# Reshaping a nanobody's interface with CcmA

The starting design was a 126-residue nanobody modelled against the cell shape determination protein CcmA from Sphingomonas, possibly just one domain of it.

Target sequence: MENIAGIINESVVVDHDTDLGGIVNGNVTVNPGCLLRLGGIVGGDVILQPGARLHMTGILNGRVVHV

Starting nanobody: QVQLQESGGGLVMTGGSLRLSCAVSGRTSSLYAMAWFRQAPGKEREFVSGMLLSNGKAYSADSVKDRFTISRDKTKNTVYLQMNSLKPEDTAVYYCAAGDGDYEGGGLARNGKNYWGQGTQVTVSS

Co-folded model of the target and the binder:
Amino acid sequence: MENIAGIINESVVVDHDTDLGGIVNGNVTVNPGCLLRLGGIVGGDVILQPGARLHMTGILNGRVVHV
Amino acid sequence: QVQLQESGGGLVMTGGSLRLSCAVSGRTSSLYAMAWFRQAPGKEREFVSGMLLSNGKAYSADSVKDRFTISRDKTKNTVYLQMNSLKPEDTAVYYCAAGDGDYEGGGLARNGKNYWGQGTQVTVSS
Repeated sequence: MENIAGIINESVVVDHDTDLGGIVNGNVTVNPGCLLRLGGIVGGDVILQPGARLHMTGILNGRVVHV
Repeated sequence: QVQLQESGGGLVMTGGSLRLSCAVSGRTSSLYAMAWFRQAPGKEREFVSGMLLSNGKAYSADSVKDRFTISRDKTKNTVYLQMNSLKPEDTAVYYCAAGDGDYEGGGLARNGKNYWGQGTQVTVSS
């Protein structure tokens, strides 16, 4: 499980199971089969590719988009 | 259910200060995170400052981190945004948001667990 802390001011792509405890001021794309555990804040959308999963305890400003 | 009410907005001169309040009512025991967002006319809503309620960790956007401070009064169920050294570009409607810790999803994820206030206008004039 990867960890994202701090602030990222651009969109990111998650290509491992990831624990997001910081902030992404952009979109987060979750690659196929990966889990995003969102405990921090996402300023844009969460984009779930096929088989991707989201476990959200934090704040999502945008939408969950399934591709 | 949780309801959020912002207050403290208004008109202020460049260099001035305001303190926004977000009063939280309803079932507050499941709340995990609180944050402030803002939306200027013609722009998308953007993150300002947020706090994890379990440990008090706070985060602020780079553009405001030296000027704005989020804080919480547990006894009043209220979250504040102290805004100092205000600039015209801080003019926006400021929204309080809350995240519920009970959400879990996969391919069927839902985003209906966030709560939002009605907003309070902050106007900074030169």

Numbering runs sequentially along each chain, not by an antibody scheme. The binder used both its framework and its CDR loops. Its Ala33, Phe37 and Asn114 gathered around the target's Ile59, while Phe47 and Tyr59 met the target's Ile23. Framework residues Arg45 and Asp62 hydrogen-bonded to the target's Asn61 and Asn9, and CDR3 reached the strand running from the target's Leu54 to Met56.

Every structure and binding change here was predicted by a model, not measured. Each mutant carried one replacement in the binder and was compared with the best design so far.

## Leucine 52 to histidine

Leu52, in CDR2, only grazed the target's Gly39. With histidine there, the nanobody was predicted to bind better, and the replacement was kept. His52 lay against the target's Gly21 and hydrogen-bonded to the backbones of Gly21 and Gly39. Glycines leave their backbone accessible, which probably suits a polar ring better than leucine's hydrocarbon.

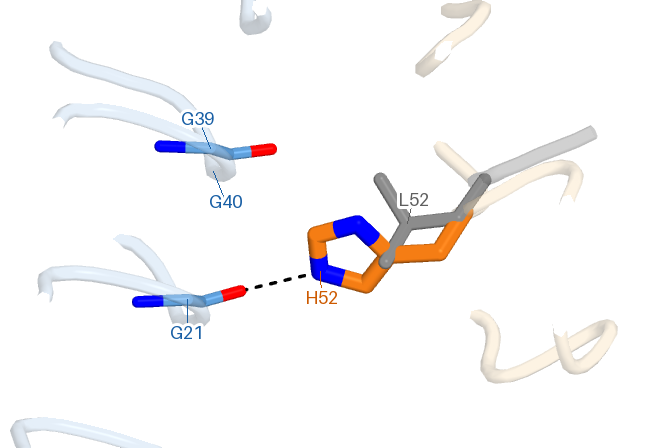
Leucine 52 (gray) to histidine (orange), with the target's Gly21, Gly39 and Gly40 in blue. Here and below, any dashes link polar atoms that lie close in one sampled model; the description keeps to bonds found in a majority of the models.

## Alanine 35 to tyrosine

Ala35, in CDR1, had faint contact with the target's Ile41 and Ile59. The tyrosine mutant scored far below the best design so far, and the model could not place it reliably. There may be no room for an aromatic ring here.

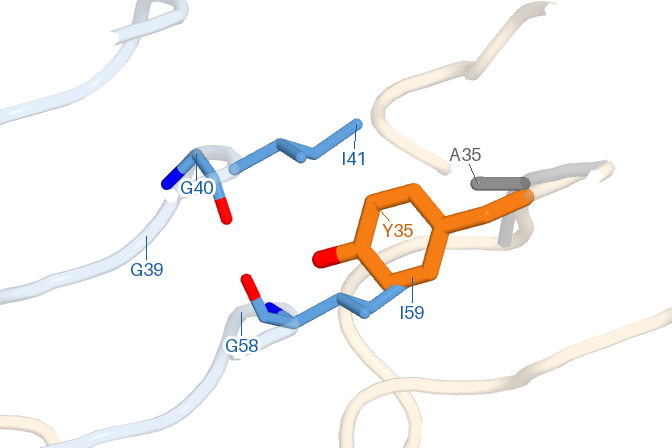
Alanine 35 to tyrosine, with the target's Ile41 and Ile59.

## Aspartate 100 to serine

Asp100, in CDR3, brushed the target's Met56 and Thr57. Serine came out far ahead in the prediction and was carried forward. Its backbone hydrogen-bonded to that of the target's Thr57, while the binder's Arg110 and Asn111 gained contacts with His55 and Leu54, respectively. A smaller, uncharged side chain may have let the whole loop settle closer.

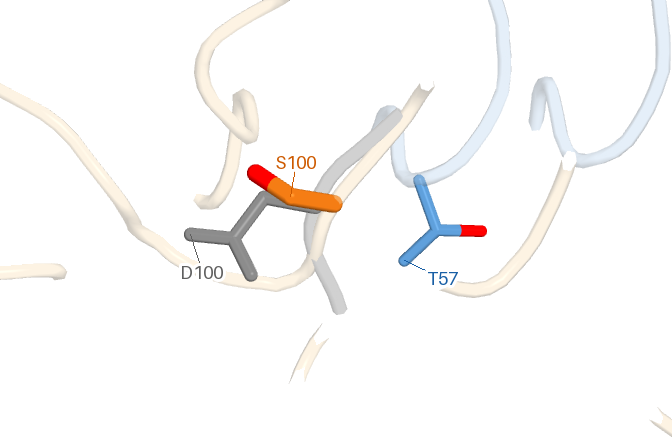
Aspartate 100 to serine, beside the target's Thr57.

## Alanine 33 to glycine

The methyl group of Ala33, in CDR1, rested against the target's Ile59. Glycine was predicted to be very harmful, and left the binding position uncertain. Losing a hydrophobic contact and loosening the backbone could both have contributed.

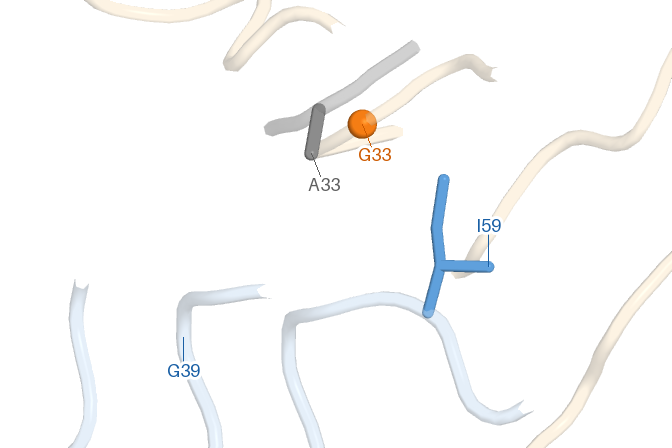
Alanine 33 to glycine, with the target's Gly39 and Ile59.

## Asparagine 111 to aspartate

Asn111, in CDR3, lay against the target's Leu54 and Met56. Aspartate was computed to be unfavorable. It held no lasting contact, and the neighboring Arg110 lost both its contact with the target's His55 and its backbone bond to Met56. A negative charge is probably hard to accommodate against two hydrophobic side chains.

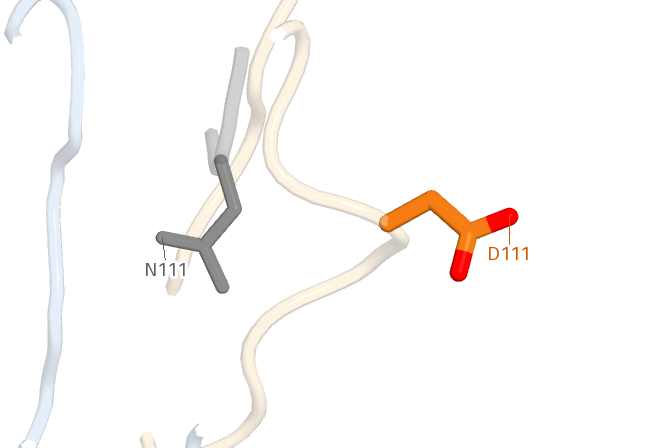
A close-up of asparagine 111 to aspartate.

## Alanine 97 to leucine

Ala97, at the base of CDR3, touched the target's Ile59. The leucine mutant was predicted to bind much worse. The nanobody shifted, leaving Leu97 just grazing the target's Ile23 and Ile41. The binder's Phe37 came off Ile59, and Arg45 lost its hydrogen bonds to Asn61. The added bulk seems to have displaced the interface.

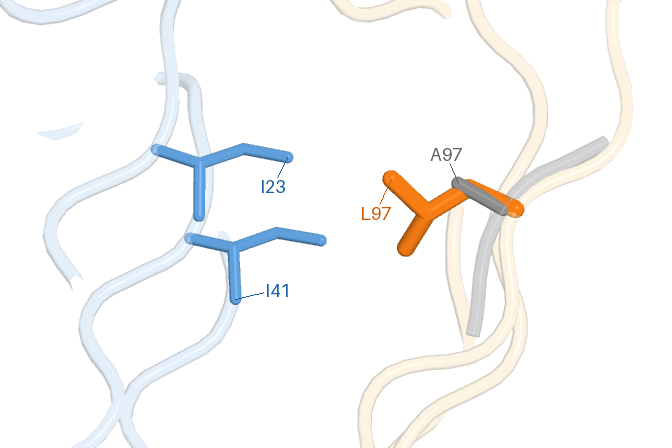
Alanine 97 to leucine, with the target's Ile23 and Ile41.

## Tyrosine 59 to lysine

The binder's Tyr59, in CDR2, covered the target's Gly6, Ile7, Gly22 and Ile23 and hydrogen-bonded to the backbone of Ala5. Lysine fell far behind in the prediction, with no dependable model of the complex. A flexible, charged chain is likely a poor substitute for a flat ring over glycines and isoleucines.

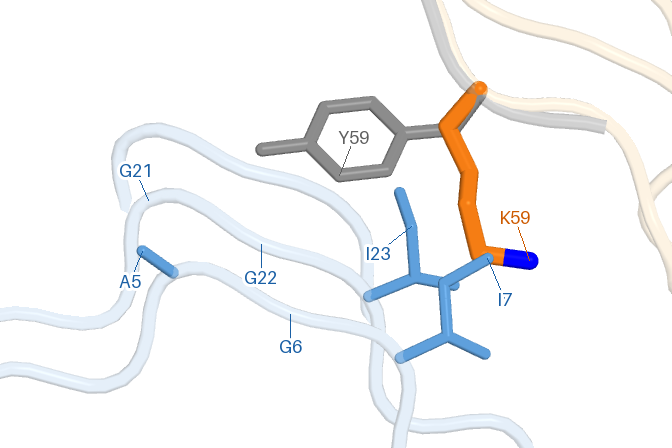
Tyrosine 59 to lysine, with the target's Ala5, Gly6, Ile7, Gly22 and Ile23.

## Asparagine 114 to tyrosine

Asn114, in CDR3, hydrogen-bonded to the backbones of the target's Gly58 and Leu60 and touched Ile59 between them. Tyrosine was computed to be strongly unfavorable, and no trustworthy arrangement emerged. Its long ring presumably could not reproduce the bonds of a compact amide.

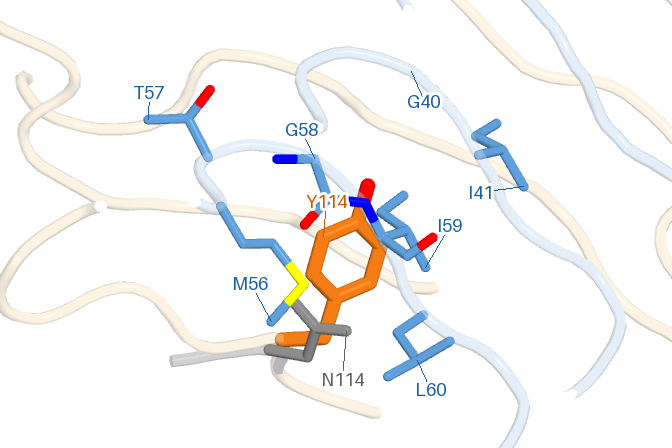
Asparagine 114 to tyrosine, with the target's Gly58, Ile59 and Leu60.

## Asparagine 114 to aspartate

Aspartate has nearly the shape of the asparagine that bridged the target's Gly58 and Leu60. This mutant scored far below the best design so far and could not be positioned with confidence. Aspartate adds a charge and cannot donate a side-chain hydrogen bond, so shape alone was apparently not enough.

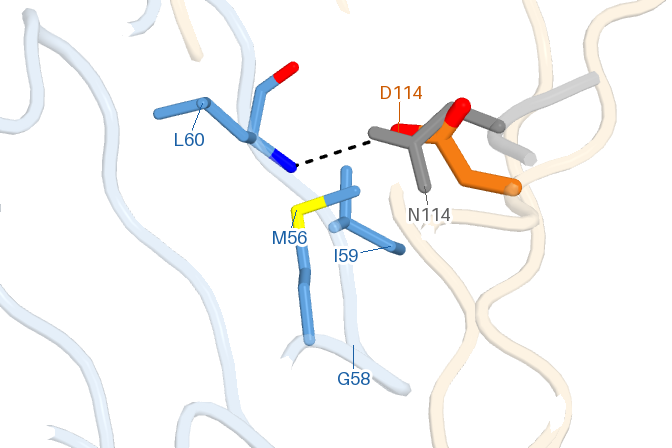
Asparagine 114 to aspartate, with the target's Gly58, Ile59 and Leu60.

## Alanine 97 to proline

Proline put a compact ring where Ala97 met the target's Ile59. It was predicted to be very harmful. Pro97 still touched Ile59, but the nanobody moved. Although the binder's Phe37 gained a contact with Ile41, Ala33 left Ile59, and the hydrogen bonds from Asp62 to Asn9 and Ser100 to Thr57 disappeared. Proline's rigidity and missing backbone NH may have distorted the base of CDR3.

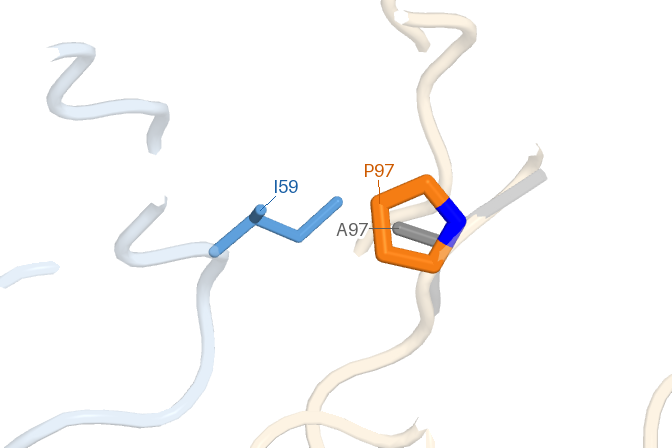
Alanine 97 to proline, beside the target's Ile59.

## Asparagine 111 to isoleucine

Isoleucine replaced the polar amide lying on the target's Leu54 and Met56. The mutant was predicted to bind better and became the best design so far. Ile111 touched the same two residues, so the gain probably came from a better chemical match to their hydrophobic surface.

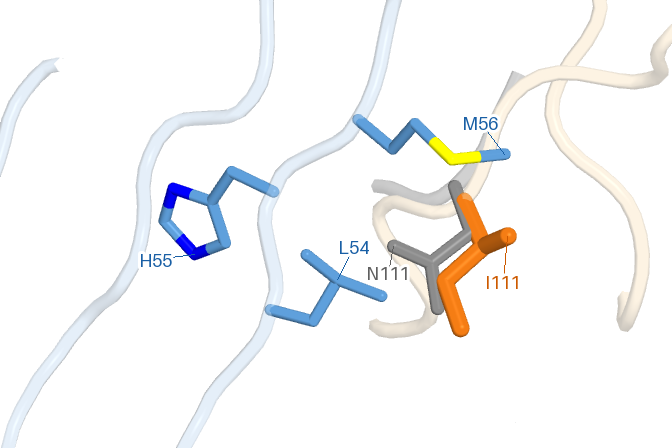
Asparagine 111 to isoleucine, with the target's Leu54, His55 and Met56.

## Asparagine 114 to leucine

Leucine is close in size to Asn114, which touched the target's Ile59 and bonded to the backbone on either side. It came out far behind in the prediction, and the model found no convincing placement. Hydrophobic contact evidently could not stand in for the amide's hydrogen bonds.

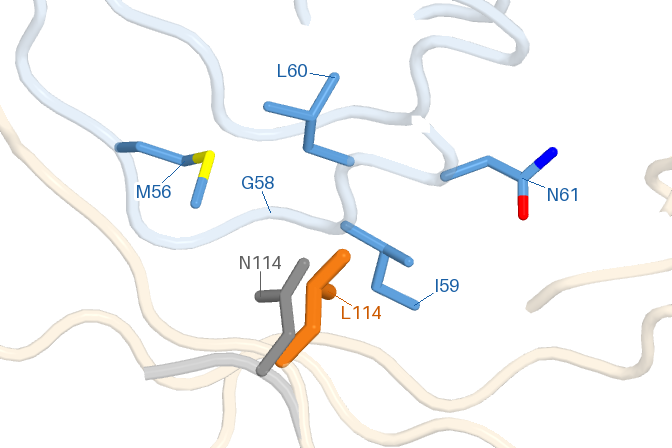
Asparagine 114 to leucine, with the target's Gly58, Ile59 and Leu60.

## Alanine 97 to tyrosine

Here an aromatic ring replaced the methyl that Ala97 held against the target's Ile59. The mutant was predicted to bind much worse, and its position on the target was unresolved. Together with leucine and proline, this suggests that the site tolerates little beyond alanine.

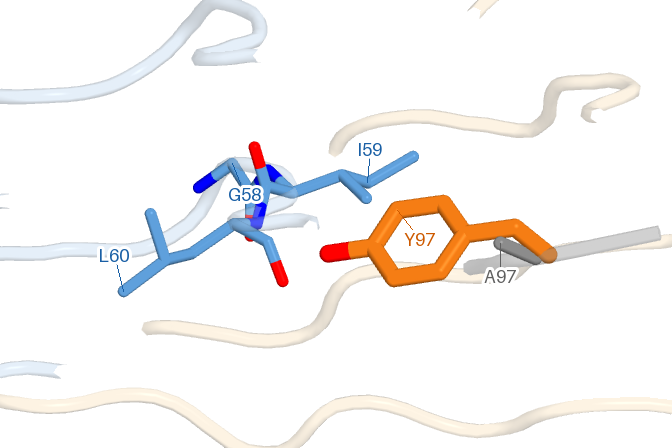
Alanine 97 to tyrosine, with the target's Gly58, Ile59 and Leu60.

## Glycine 112 to valine

Gly112, in CDR3, made a backbone-to-backbone hydrogen bond with the target's Met56. Valine was computed to be highly unfavorable. It touched Met56, but the binder's Arg110 lost its backbone bond to that residue, Ile111 left Leu54, and Tyr103 left Thr57. The loop may need glycine's small size or flexibility to lie along this strand.

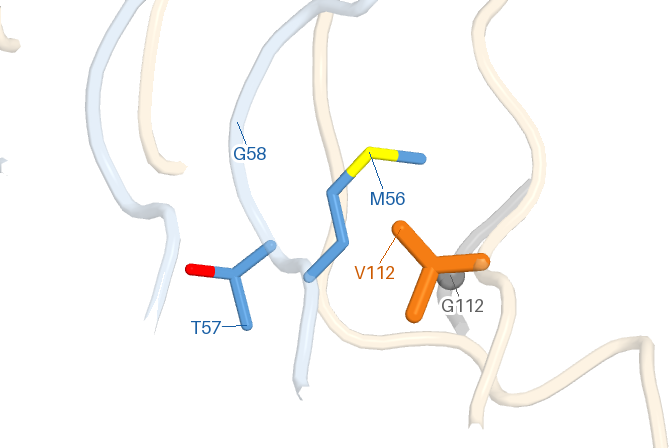
Glycine 112 to valine, with the target's Met56, Thr57 and Gly58.

## Isoleucine 111 to tryptophan

Ile111 sat on the target's Leu54 and Met56. Tryptophan scored far below it. The ring kept both contacts and also reached the target's Val64, while the binder's Tyr103 lost Thr57. These contacts do not readily explain so large a drop, though the bulk may have strained the loop.

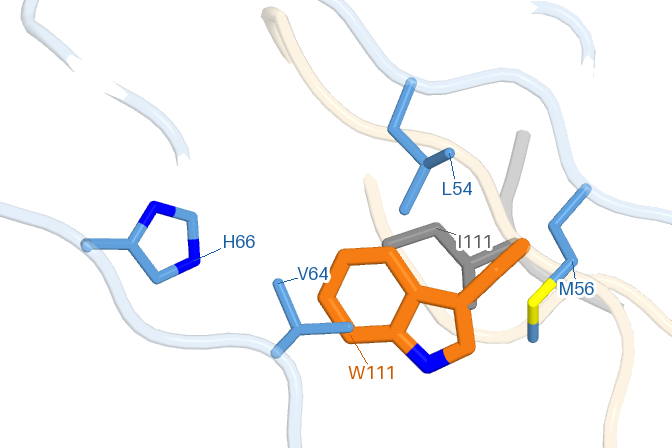
Isoleucine 111 to tryptophan, with the target's Leu54, Met56, Val64 and His66.

## Asparagine 114 to glutamine

Glutamine extended by one carbon the amide that bonded to the target's Gly58 and Leu60. It was predicted to bind worse, though by less than the other replacements here. Gln114 touched Met56, Ile59 and Leu60 and kept the Leu60 bond, but lost the one to Gly58. The binder's Trp116 also came off Asn61. Both the amide and its reach appear to matter.

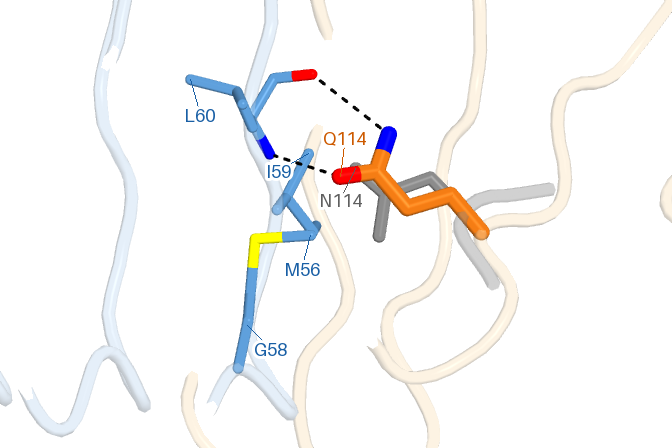
Asparagine 114 to glutamine, with the target's Met56, Gly58, Ile59 and Leu60.

## Tyrosine 103 to methionine

Tyr103, in CDR3, now rested on the target's Thr57. Methionine was predicted to be harmless but no real improvement, and was not kept. Met103 touched the target's His55 instead, the binder's Leu108 gained Gly51, and Asn114 lost its contact with Ile59. The gains and losses may have roughly cancelled.

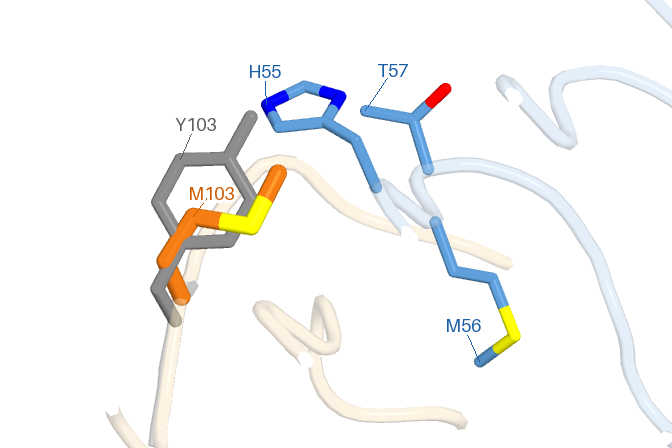
Tyrosine 103 to methionine, with the target's His55, Met56 and Thr57.

## The final design

The best design overall combined leucine 52 to histidine, aspartate 100 to serine and asparagine 111 to isoleucine. It was predicted to bind far better than the start, with a confidently modelled interface.

Final nanobody: QVQLQESGGGLVMTGGSLRLSCAVSGRTSSLYAMAWFRQAPGKEREFVSGMHLSNGKAYSADSVKDRFTISRDKTKNTVYLQMNSLKPEDTAVYYCAAGSGDYEGGGLARIGKNYWGQGTQVTVSS

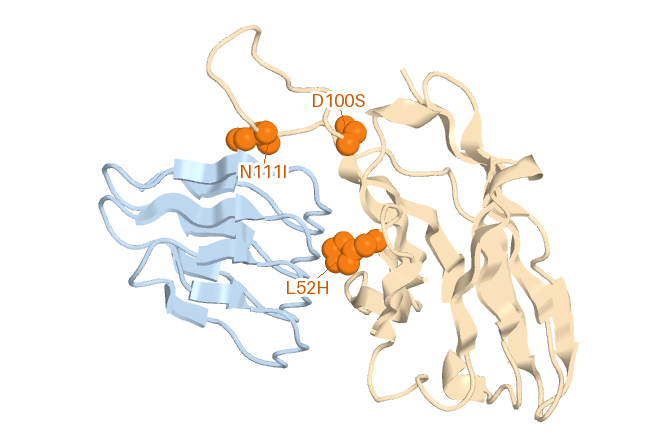
The final complex, with the target pale blue, the binder pale orange and the replaced side chains as orange spheres.

## What this target wants from a binder

The predictions favor a close fit around the target's Ile59, with alanines at binder positions 33, 35 and 97 and a short, neutral amide at 114 bonding to the target's Gly58 and Leu60. Along the target's Leu54 to Thr57, they favor backbone hydrogen bonds from binder positions 100, 110 and 112, with serine at 100, glycine at 112 and a medium-sized hydrophobic side chain at 111. Position 103 accepted either tyrosine or methionine.

Near the target's Gly21 and Ile23, they favor rings that can also bond to backbone: the binder's His52 and Tyr59. The framework contacts from Phe37, Arg45, Phe47, Asp62 and Trp116 persisted in the final design, but those positions were never varied.

The predictions argue against extra bulk at binder positions 35, 97 and 112, glycine at 33, proline at 97, lysine at 59, tryptophan at 111, and aspartate at 100, 111 or 114.